# Substitutions in a nanobody directed at an ArsR family regulator

The starting design was a nanobody (VHH) modelled against a bacterial ArsR family regulatory protein from Pseudomonadota, which it met with all three CDR loops and part of its framework. Structures and effects on binding were all computed, not measured.

Target sequence: MKLANIIDFQKALGDETRIRILMVIYQHQLCLCHLAHIFKLANSTLSKHLDILRRNGFIHKRKQGRFHYFYFNSAYQQQLNWLFDILADDEIIQSDQKLVKQLIAQELEHLPEIHAKENIL

Starting nanobody: EVQLVESGGGVVQPGGSLRLSCAASGSVSEIANMYWYRQAAGIERELIATIMNNGTTTYVDSVKGRFTISRDNSENTMYLQMNSLRAEDTGLYYCAALIWSSRGRRGYWGQGTLVTVSS

The predicted pose of the binder on its target:
């Protein structure tokens, strides 16, 4: 990794919202609709954060049918384990994880409605 | 038409080990994420480990370092290696999966396999 790439990499992590997004995508493949539900941000704002994370290699985007999902780039796991470990006990991060677990459990049970909302976007 | 079947549960003494398996059968195209949940008596079902199709894994603190999740995508099978088992690990262990379709992804559950840790 070259010096300029490391600087951009660090700048991408220099935002509270982007760290929180990364922490949930690290553990789960999530669509824009999941992320909008968790963070209560406008889709355009959220998309800008996701683009910064994606362009710097933290996450990938995948199209499945008409849905777009974001997932963690496993090539960066060793480089980011320190961050994940440091933040494990943070109250905001734990609150985000609880919401994600609830959304995933609902998706596993009976909630096609979250995917229907993504179709509008 | 997709079925998830757990196996490998049983009775073990504290400090012992078990390996759980979860096999997906039926019209399976691509499994996005797989999960292990456990449920102790009188308690809500708890997510304990995840594994994504790219191999990324996560664990809750209570099992981190003792449990290892893995998957074999060619066999559509997931495993949970449980070491250093404790009495509080007793419960029903369920596998769950999110499986892709053209209309989005759908969730599936196994019926569970019982793990009992007792002296």
């Amino acid at each position: 990794m070259k010096l300029a790439n490391i600087i951009d990499f660090q700048k991408a992590l220099g935002d509270e919202t982007r760290i929180r997004i990364l922490m949930v995508i690290y553990q789960h493949q999530l669509c824009l609709c999941h992320l909008a539900h968790i963070f209560k941000l406008a889709n355009s704002t959220l998309s800008k954060h996701l683009d910064i994370l994606r362009r710097n290699g933290f996450i990938h985007k995948r199209k499945q049918g008409r849905f777009h999902y974001f997932y963690f780039n496993s090539a960066y796991q060793q480089q980011l384990n320190w961050l994940f470990d440091i933040l494990a006990d943070d109250e905001i991060i734990q609150s985000d994880q609880k919401l994600v677990k609830q959304l995933i459990a609902q998706e596993l049970e009976h909630l096609p409605e979250i995917h229907a909302k993504e179709n509008i976007l | 038409e997709v079925q998830l079947v757990e196996s490998g549960g049983g009775v073990v003494q504290p400090g012992g080990s078990l390996r759980l398996s979860c096999a997906a059968s039926g019209s399976v195209s691509e499994i996005a994420n797989m999960y292990w949940y456990r449920q102790a008596a009188g308690i809500e079902r708890e997510l304990i480990a995840t594994i994504m199709n790219n191999g990324t894994t996560t664990y809750v603190d209570s099992v981190k370092g003792r449990f290892t999740i893995s998957r074999d995508n060619s066999e559509n099978t997931m495993y949970l290696q449980m070491n250093s088992l404790r009495a509080e690990d007793t419960g029903l262990y369920y596998c769950a999966a999110l499986i892709w379709s053209s209309r989005g992804r759908r969730g599936y559950w196994g019926q569970g396999t019982l793990v009992t840790v007792s002296s």

Numbering is sequential along each chain and follows no antibody scheme. CDR2 lay along target residues Tyr26 to Gln29. The binder's Glu30 and Trp100 faced the strands bearing target Arg62, Gln64 and Tyr69, while its Tyr35, Tyr37, Ala96, Leu98 and Trp109 gathered around Leu108 on a target helix. Each mutant was made from and compared with the reference, meaning the best design up to that point.

1. Trp100→Thr in CDR3 made the modelled interface deteriorate. The tryptophan had rested against target Arg62, Gln64 and Tyr69, and with threonine the nanobody could not be placed reliably. A small polar side chain probably could not cover the surface spanned by the indole ring.

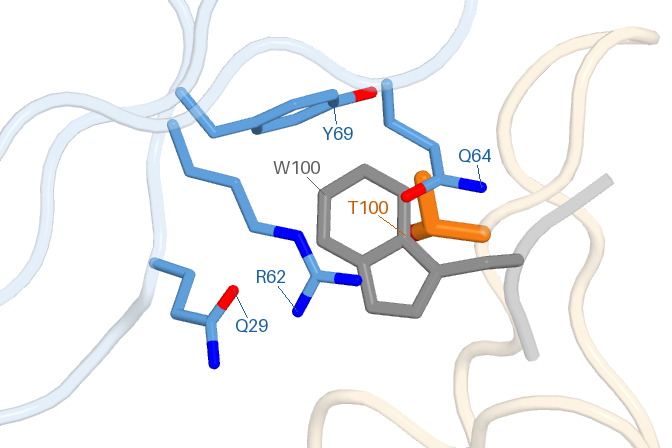
Trp100→Thr laid onto the earlier design's pose, with the old side chain gray, the new one orange, and target Gln29, Arg62, Gln64 and Tyr69 blue. These views use one predicted model apiece and draw its polar contacts as dashes; only those that persist from model to model count as bonds in the text.

2. With Arg103→Asp in CDR3, the modelled interface improved greatly. Arginine had only grazed target Phe67, whereas aspartate lay against it and formed a salt bridge with target Arg66 and a hydrogen bond to that residue's backbone. Binder Gly104 and Trp109 also gained hydrogen bonds to target Gln64 and Glu109, respectively. A negative charge evidently suited this basic target loop, and the mutant became the reference.

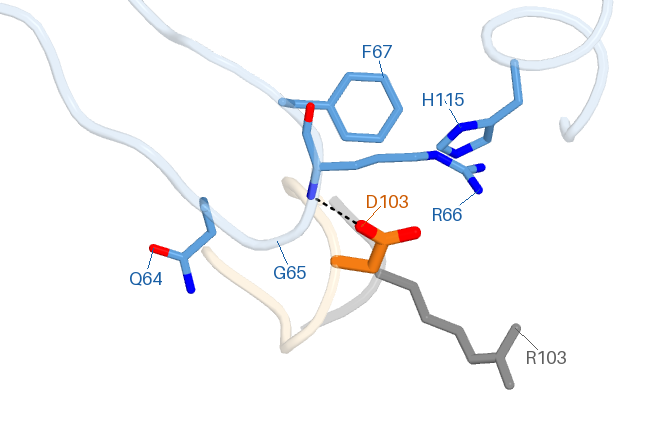
Arg103→Asp beside target Gln64, Gly65, Arg66 and Phe67.

3. Arg105→Phe in CDR3 caused a severe deterioration of the modelled interface. Arginine had paired with target Glu107, hydrogen-bonded to the Gln29 backbone and leaned on Tyr69, linking three segments of the target. Phenylalanine offers neither the charge nor the hydrogen-bond donors, which may explain why no dependable binding mode emerged.

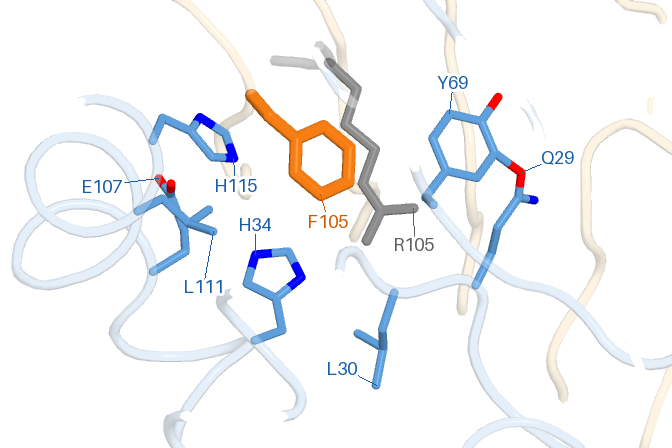
Arg105→Phe among target Gln29, Tyr69 and Glu107.

4. After Asp103→Gly, the modelled interface deteriorated. Glycine merely brushed target Gln64 and Phe67, the bonds to target Arg66 disappeared, and binder Gly104 lost its backbone bond to Gln64. New hydrogen bonds from CDR1 to target Gln29 did not compensate. Aspartate therefore appeared to contribute something beyond the removal of the original arginine.

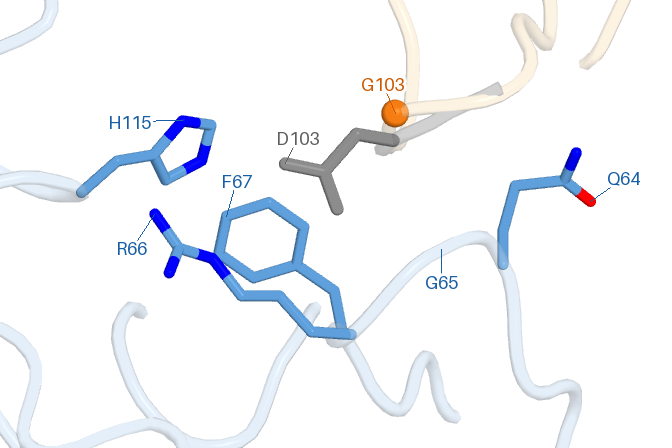
Asp103→Gly near target Gln64, Arg66 and Phe67.

5. Asn33→Thr + Gly104→Val + Arg105→Gly, spanning CDR1 and CDR3, made the modelled interface deteriorate sharply. Asn33 had scarcely reached target Gln29, but Gly104 had bonded to the target's Gln64 backbone, and Arg105 had engaged its Gln29, Tyr69 and Glu107. The mutant had no trustworthy placement. Losing the arginine was a plausible cause, although the three effects could not be separated.

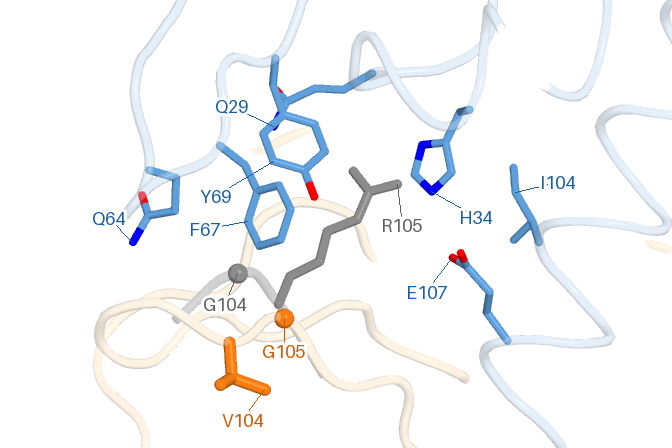
Arg105→Gly and Gly104→Val with target Gln29, Gln64, Tyr69 and Glu107.

6. Asn53→Glu + Thr56→Ile, both in CDR2, improved the modelled interface. In the reference, the old side chains had made only marginal contact with target Gln29 and Tyr26. Glutamate formed a salt bridge with target Arg62, and the more hydrophobic isoleucine settled against target Tyr26, Phe72 and Ser74. Either could have produced the gain, and both were carried forward.

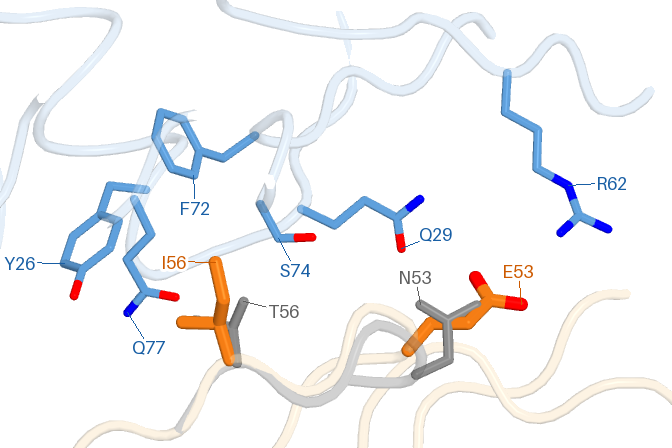
Thr56→Ile and Asn53→Glu with target Tyr26, Arg62, Phe72 and Ser74.

7. Asn33→Ser + Met52→Gln + Ser101→Ile, one in each CDR, brought an improvement in the modelled interface. Methionine had simply rested on target Gln27 to Gln29, whereas the glutamine amide hydrogen-bonded to the backbone of Tyr26, Gln27 and Gln29 while staying against His28. Ser33 made no lasting contact, Ile101 kept the backbone bond to target Gln64, and binder Ser102 gained one to target Gly65. Gln52 offered the most visible explanation but was not tested alone. All three substitutions entered the reference.

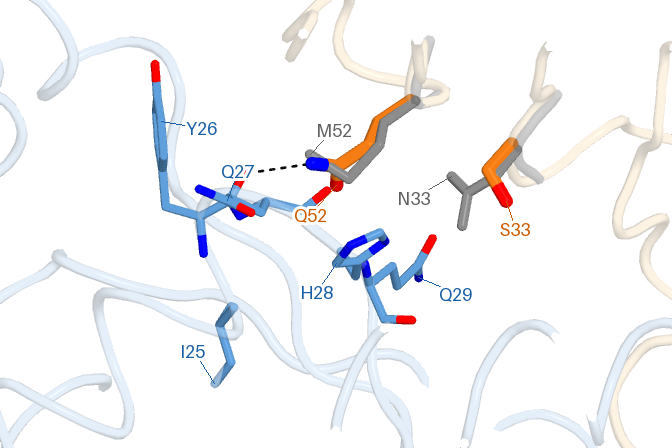
Met52→Gln and Asn33→Ser alongside target Ile25 to Gln29.

8. With Glu30→Ile + Arg105→Asn, in CDR1 and CDR3, the modelled interface deteriorated greatly. The salt bridges to target Arg62 and Glu107 made from these positions were both lost. Isoleucine found no stable partner, and the short, neutral asparagine bonded to target Gln64 instead. The missing charge pairs probably outweighed gains elsewhere, including a hydrogen bond from binder Tyr35 to target His28.

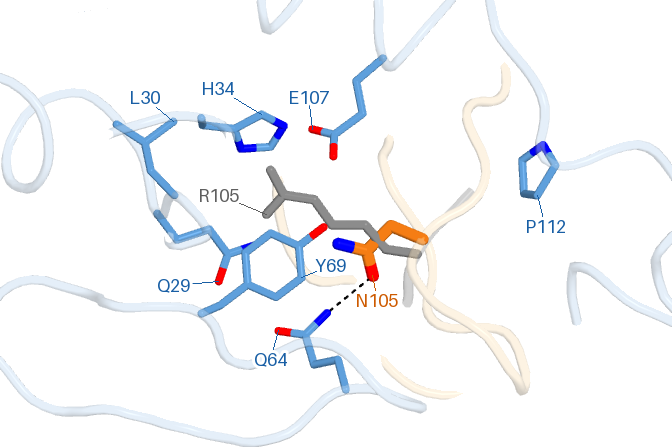
Arg105→Asn amid target Gln29, Gln64, Tyr69 and Glu107.

9. Leu98→Lys in CDR3 led to a large deterioration of the modelled interface. Leucine had contacted target Glu107 and Leu108. Lysine formed a salt bridge with Glu107 but left Leu108, the nanobody shifted, and its Tyr35 also lost Leu108. The added charge pair was apparently a poor exchange for the hydrophobic cluster it disturbed.

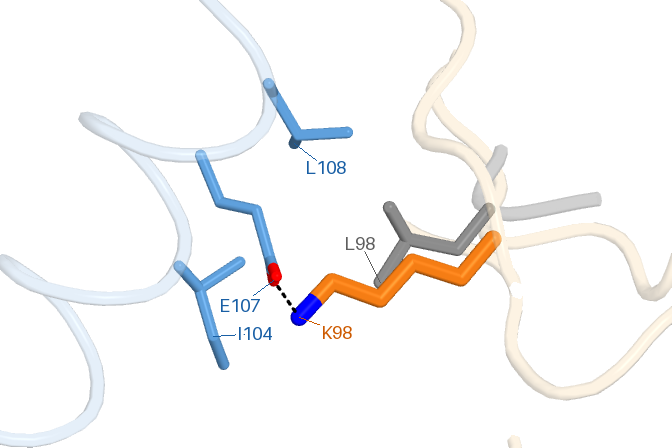
Leu98→Lys facing target Ile104, Glu107 and Leu108.

10. Under Ser102→Lys + Gly107→Arg, both in CDR3, the modelled interface deteriorated severely. Lys102 lost the backbone bond to target Gly65. Arg107 reached target Ala105 and Glu107, on a helix that glycine had hardly touched, but binder Tyr35 lost target Ile104 and Leu108, and binder Tyr37 also lost Leu108. The added bulk may have pushed the tyrosines away from that helix.

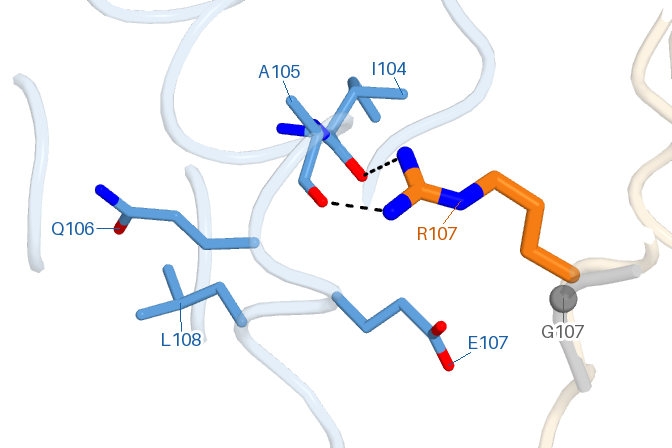
Gly107→Arg next to target Ile104 to Leu108.

11. The CDR3 pair Trp100→Tyr + Gly104→Gln made the modelled interface deteriorate. Tyrosine kept the contacts with target Arg62, Gln64 and Tyr69 and hydrogen-bonded to target Gln29, but Gln104 lost glycine's backbone bond to Gln64. Binder Glu53 also lost its salt bridge, and Gln52 some of its contacts. Either the smaller ring or the loss of glycine's flexibility could have been responsible.

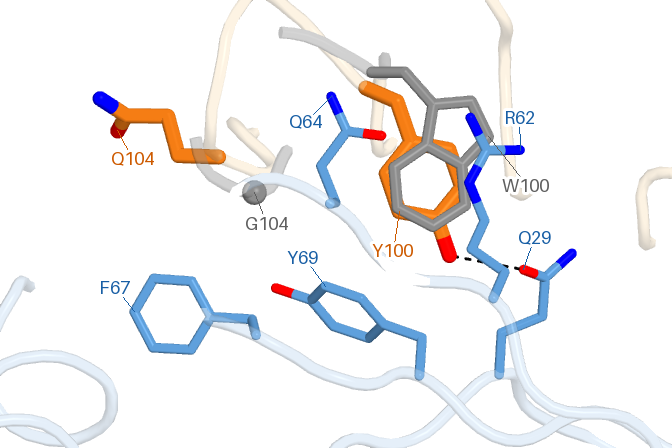
Trp100→Tyr and Gly104→Gln with target Gln29, Arg62, Gln64 and Tyr69.

12. Tyr35→Glu + Ile101→Glu, in CDR1 and CDR3, left the modelled interface about level, and the reference was kept. Position 35 traded nonpolar contact with target Ile104 and Leu108 for a hydrogen bond to target His28, while binder Leu98 picked up Ile104, possibly offsetting the loss. Position 101 still bonded to target Gln64 through its backbone.

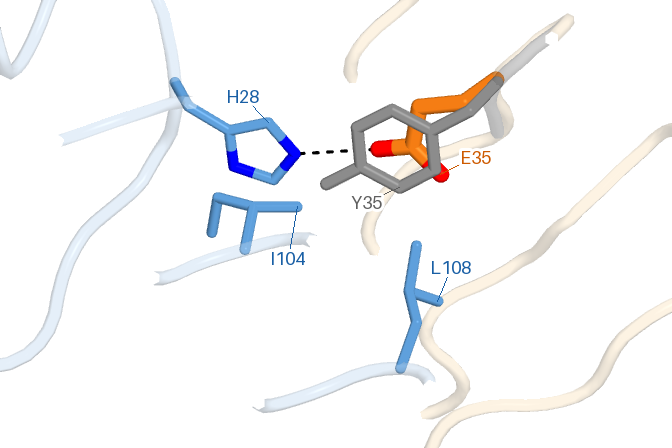
Tyr35→Glu near target His28, Ile104 and Leu108.

13. With Leu98→Trp, the modelled interface deteriorated. Tryptophan still lay against target Glu107 and Leu108, so its own contacts did not explain the result. However, binder Arg105 lost its backbone bond to target Tyr69 and its close fit against Glu107, suggesting crowding. Taken with the lysine mutant, this pointed to a preference for a nonpolar side chain of moderate size.

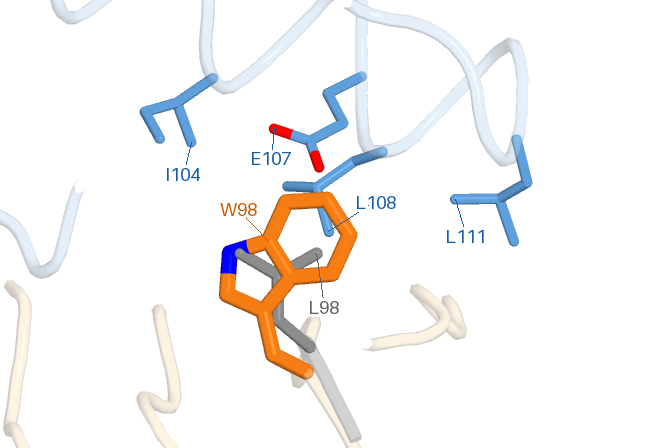
Leu98→Trp beside target Ile104, Glu107, Leu108 and Leu111.

14. Leu98→Val + Trp100→Arg + Arg105→Lys produced a steep deterioration of the modelled interface. The original residues had together covered target Leu108, Glu107, Gln29 and the strand surface, and no convincing complex was obtained without them. Valine has less reach than leucine, arginine might be repelled by target Arg62, and lysine offers fewer hydrogen bonds than arginine. Their individual shares remained unknown.

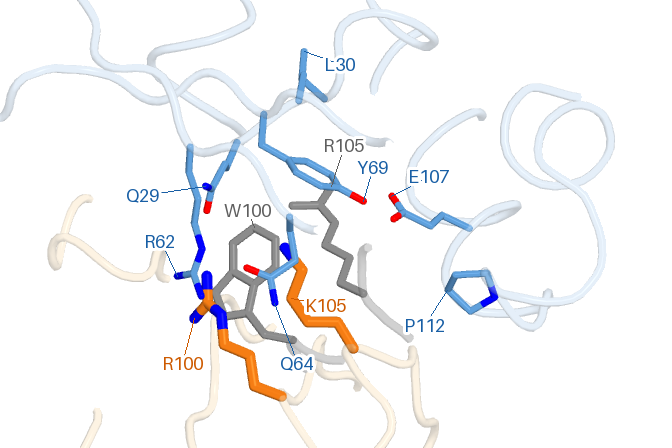
Arg105→Lys and Trp100→Arg laid onto the earlier design's pose, with target Gln29, Arg62, Tyr69 and Glu107.

15. Following Ala32→Ser + Gly104→Gln, in CDR1 and CDR3, the modelled interface deteriorated greatly. Serine turned a faint contact with target Gln29 into a hydrogen bond, but Gln104 held no steady contact. The backbone bonds along target Gln64 and Gly65 were rearranged: binder residues 101 and 104 lost theirs, and Ser102 switched from Gly65 to Gln64. Glycine may permit the loop shape this pairing requires, though it was never replaced alone.

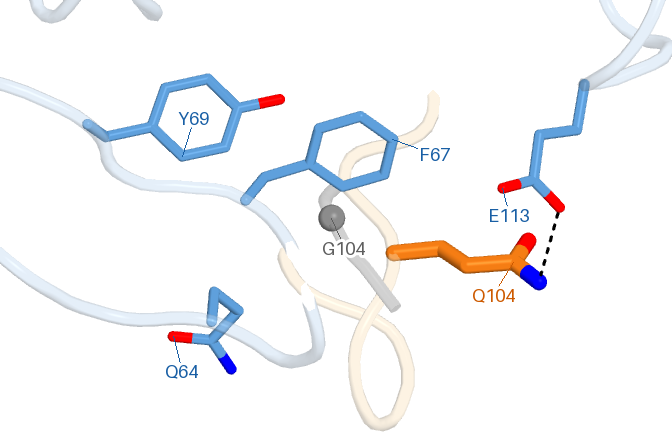
Gly104→Gln with target Gln64, Phe67 and Tyr69.

16. Glu30→Tyr + Glu53→His, in CDR1 and CDR2, made the modelled interface deteriorate sharply. Both glutamates had formed salt bridges with target Arg62. Tyrosine only rested against that arginine, while histidine turned to target Gln29 and Tyr71, and binder Gln52 lost its bond to target Tyr26. The new contacts apparently could not replace negative charge around Arg62.

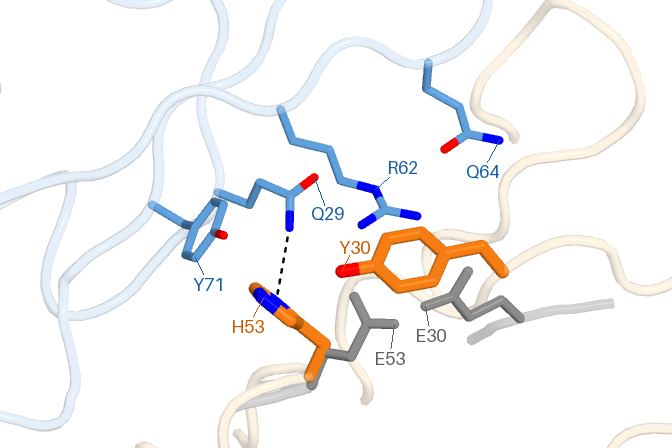
Glu53→His and Glu30→Tyr around target Gln29, Arg62 and Tyr71.

17. Ile56→Val + Ile101→Gly + Asp103→Arg resulted in a deterioration of the modelled interface. The shorter valine kept target Tyr26 but lost Phe72 and Ser74, while Gly101 preserved the backbone bond to target Gln64. Arg103 gave up the bonds to target Arg66, and neighbouring CDR3 backbone bonds were lost. This agreed with the earlier preference for aspartate, although the other substitutions may have contributed.

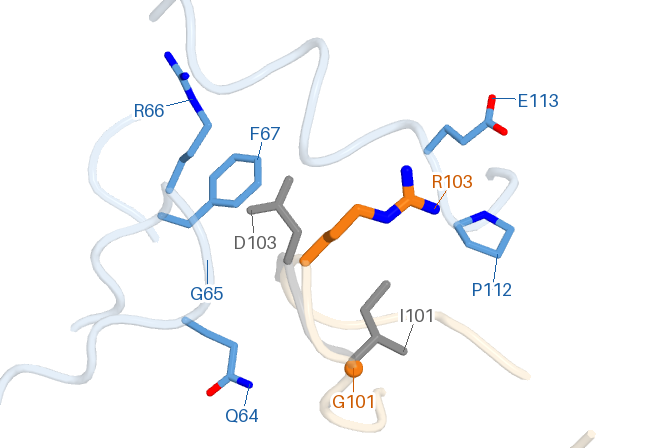
Asp103→Arg and Ile101→Gly along target Gln64 to Phe67.

18. With Ser102→Ile in CDR3, the modelled interface was essentially unchanged, and the reference stood. Both residues bonded to target Gly65 from backbone to backbone, which probably explains why the different side chain mattered little.

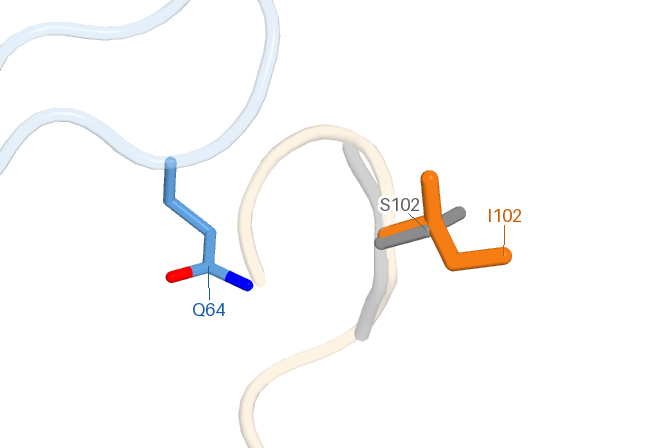
Ser102→Ile beside target Gln64.

The best design overall was mutant 7, which carried Asn33→Ser + Met52→Gln + Asn53→Glu + Thr56→Ile + Ser101→Ile + Arg103→Asp. Its interface was predicted with confidence and was greatly improved over that of the starting model.

Final nanobody: EVQLVESGGGVVQPGGSLRLSCAASGSVSEIASMYWYRQAAGIERELIATIQENGITTYVDSVKGRFTISRDNSENTMYLQMNSLRAEDTGLYYCAALIWISDGRRGYWGQGTLVTVSS

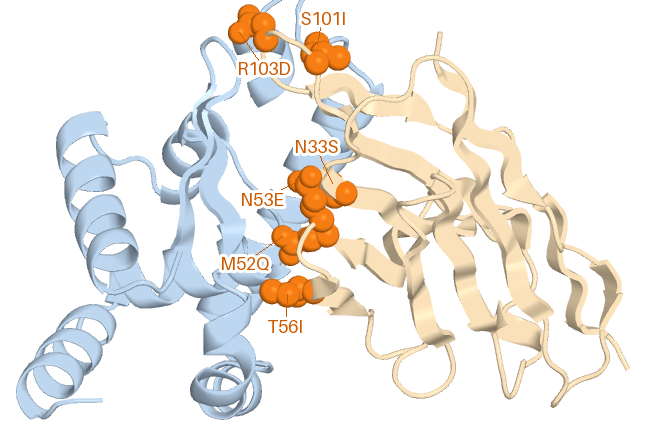
The whole final complex, with the target pale blue, the binder pale orange and the side chains that differ from the start as orange spheres.

The predictions favored a binder that matched the target's charges, with glutamates at 30 and 53 for target Arg62, aspartate at 103 for target Arg66, and arginine at 105 for target Glu107 and the Gln29 backbone. They also favored a broad aromatic ring at 100 over the target's strands, and a medium-sized hydrophobic residue at 98 within the cluster around target Leu108. Single substitutions supported the choices at binder positions 98, 100, 103 and 105. Support for the two glutamates came only from combined substitutions, as did that for an amide at 52 along the target backbone, isoleucine at 56 against target Tyr26 and Phe72, and glycines at 104 and 107.

Binder positions 101 and 102 bonded through their backbones and tolerated some variety. The changes predicted to weaken binding were chiefly those that removed the matched charges, shrank the binder's Trp100, put positive charge or extra bulk at 98, or disturbed the backbone pairing of CDR3 with target Gln64 and Gly65.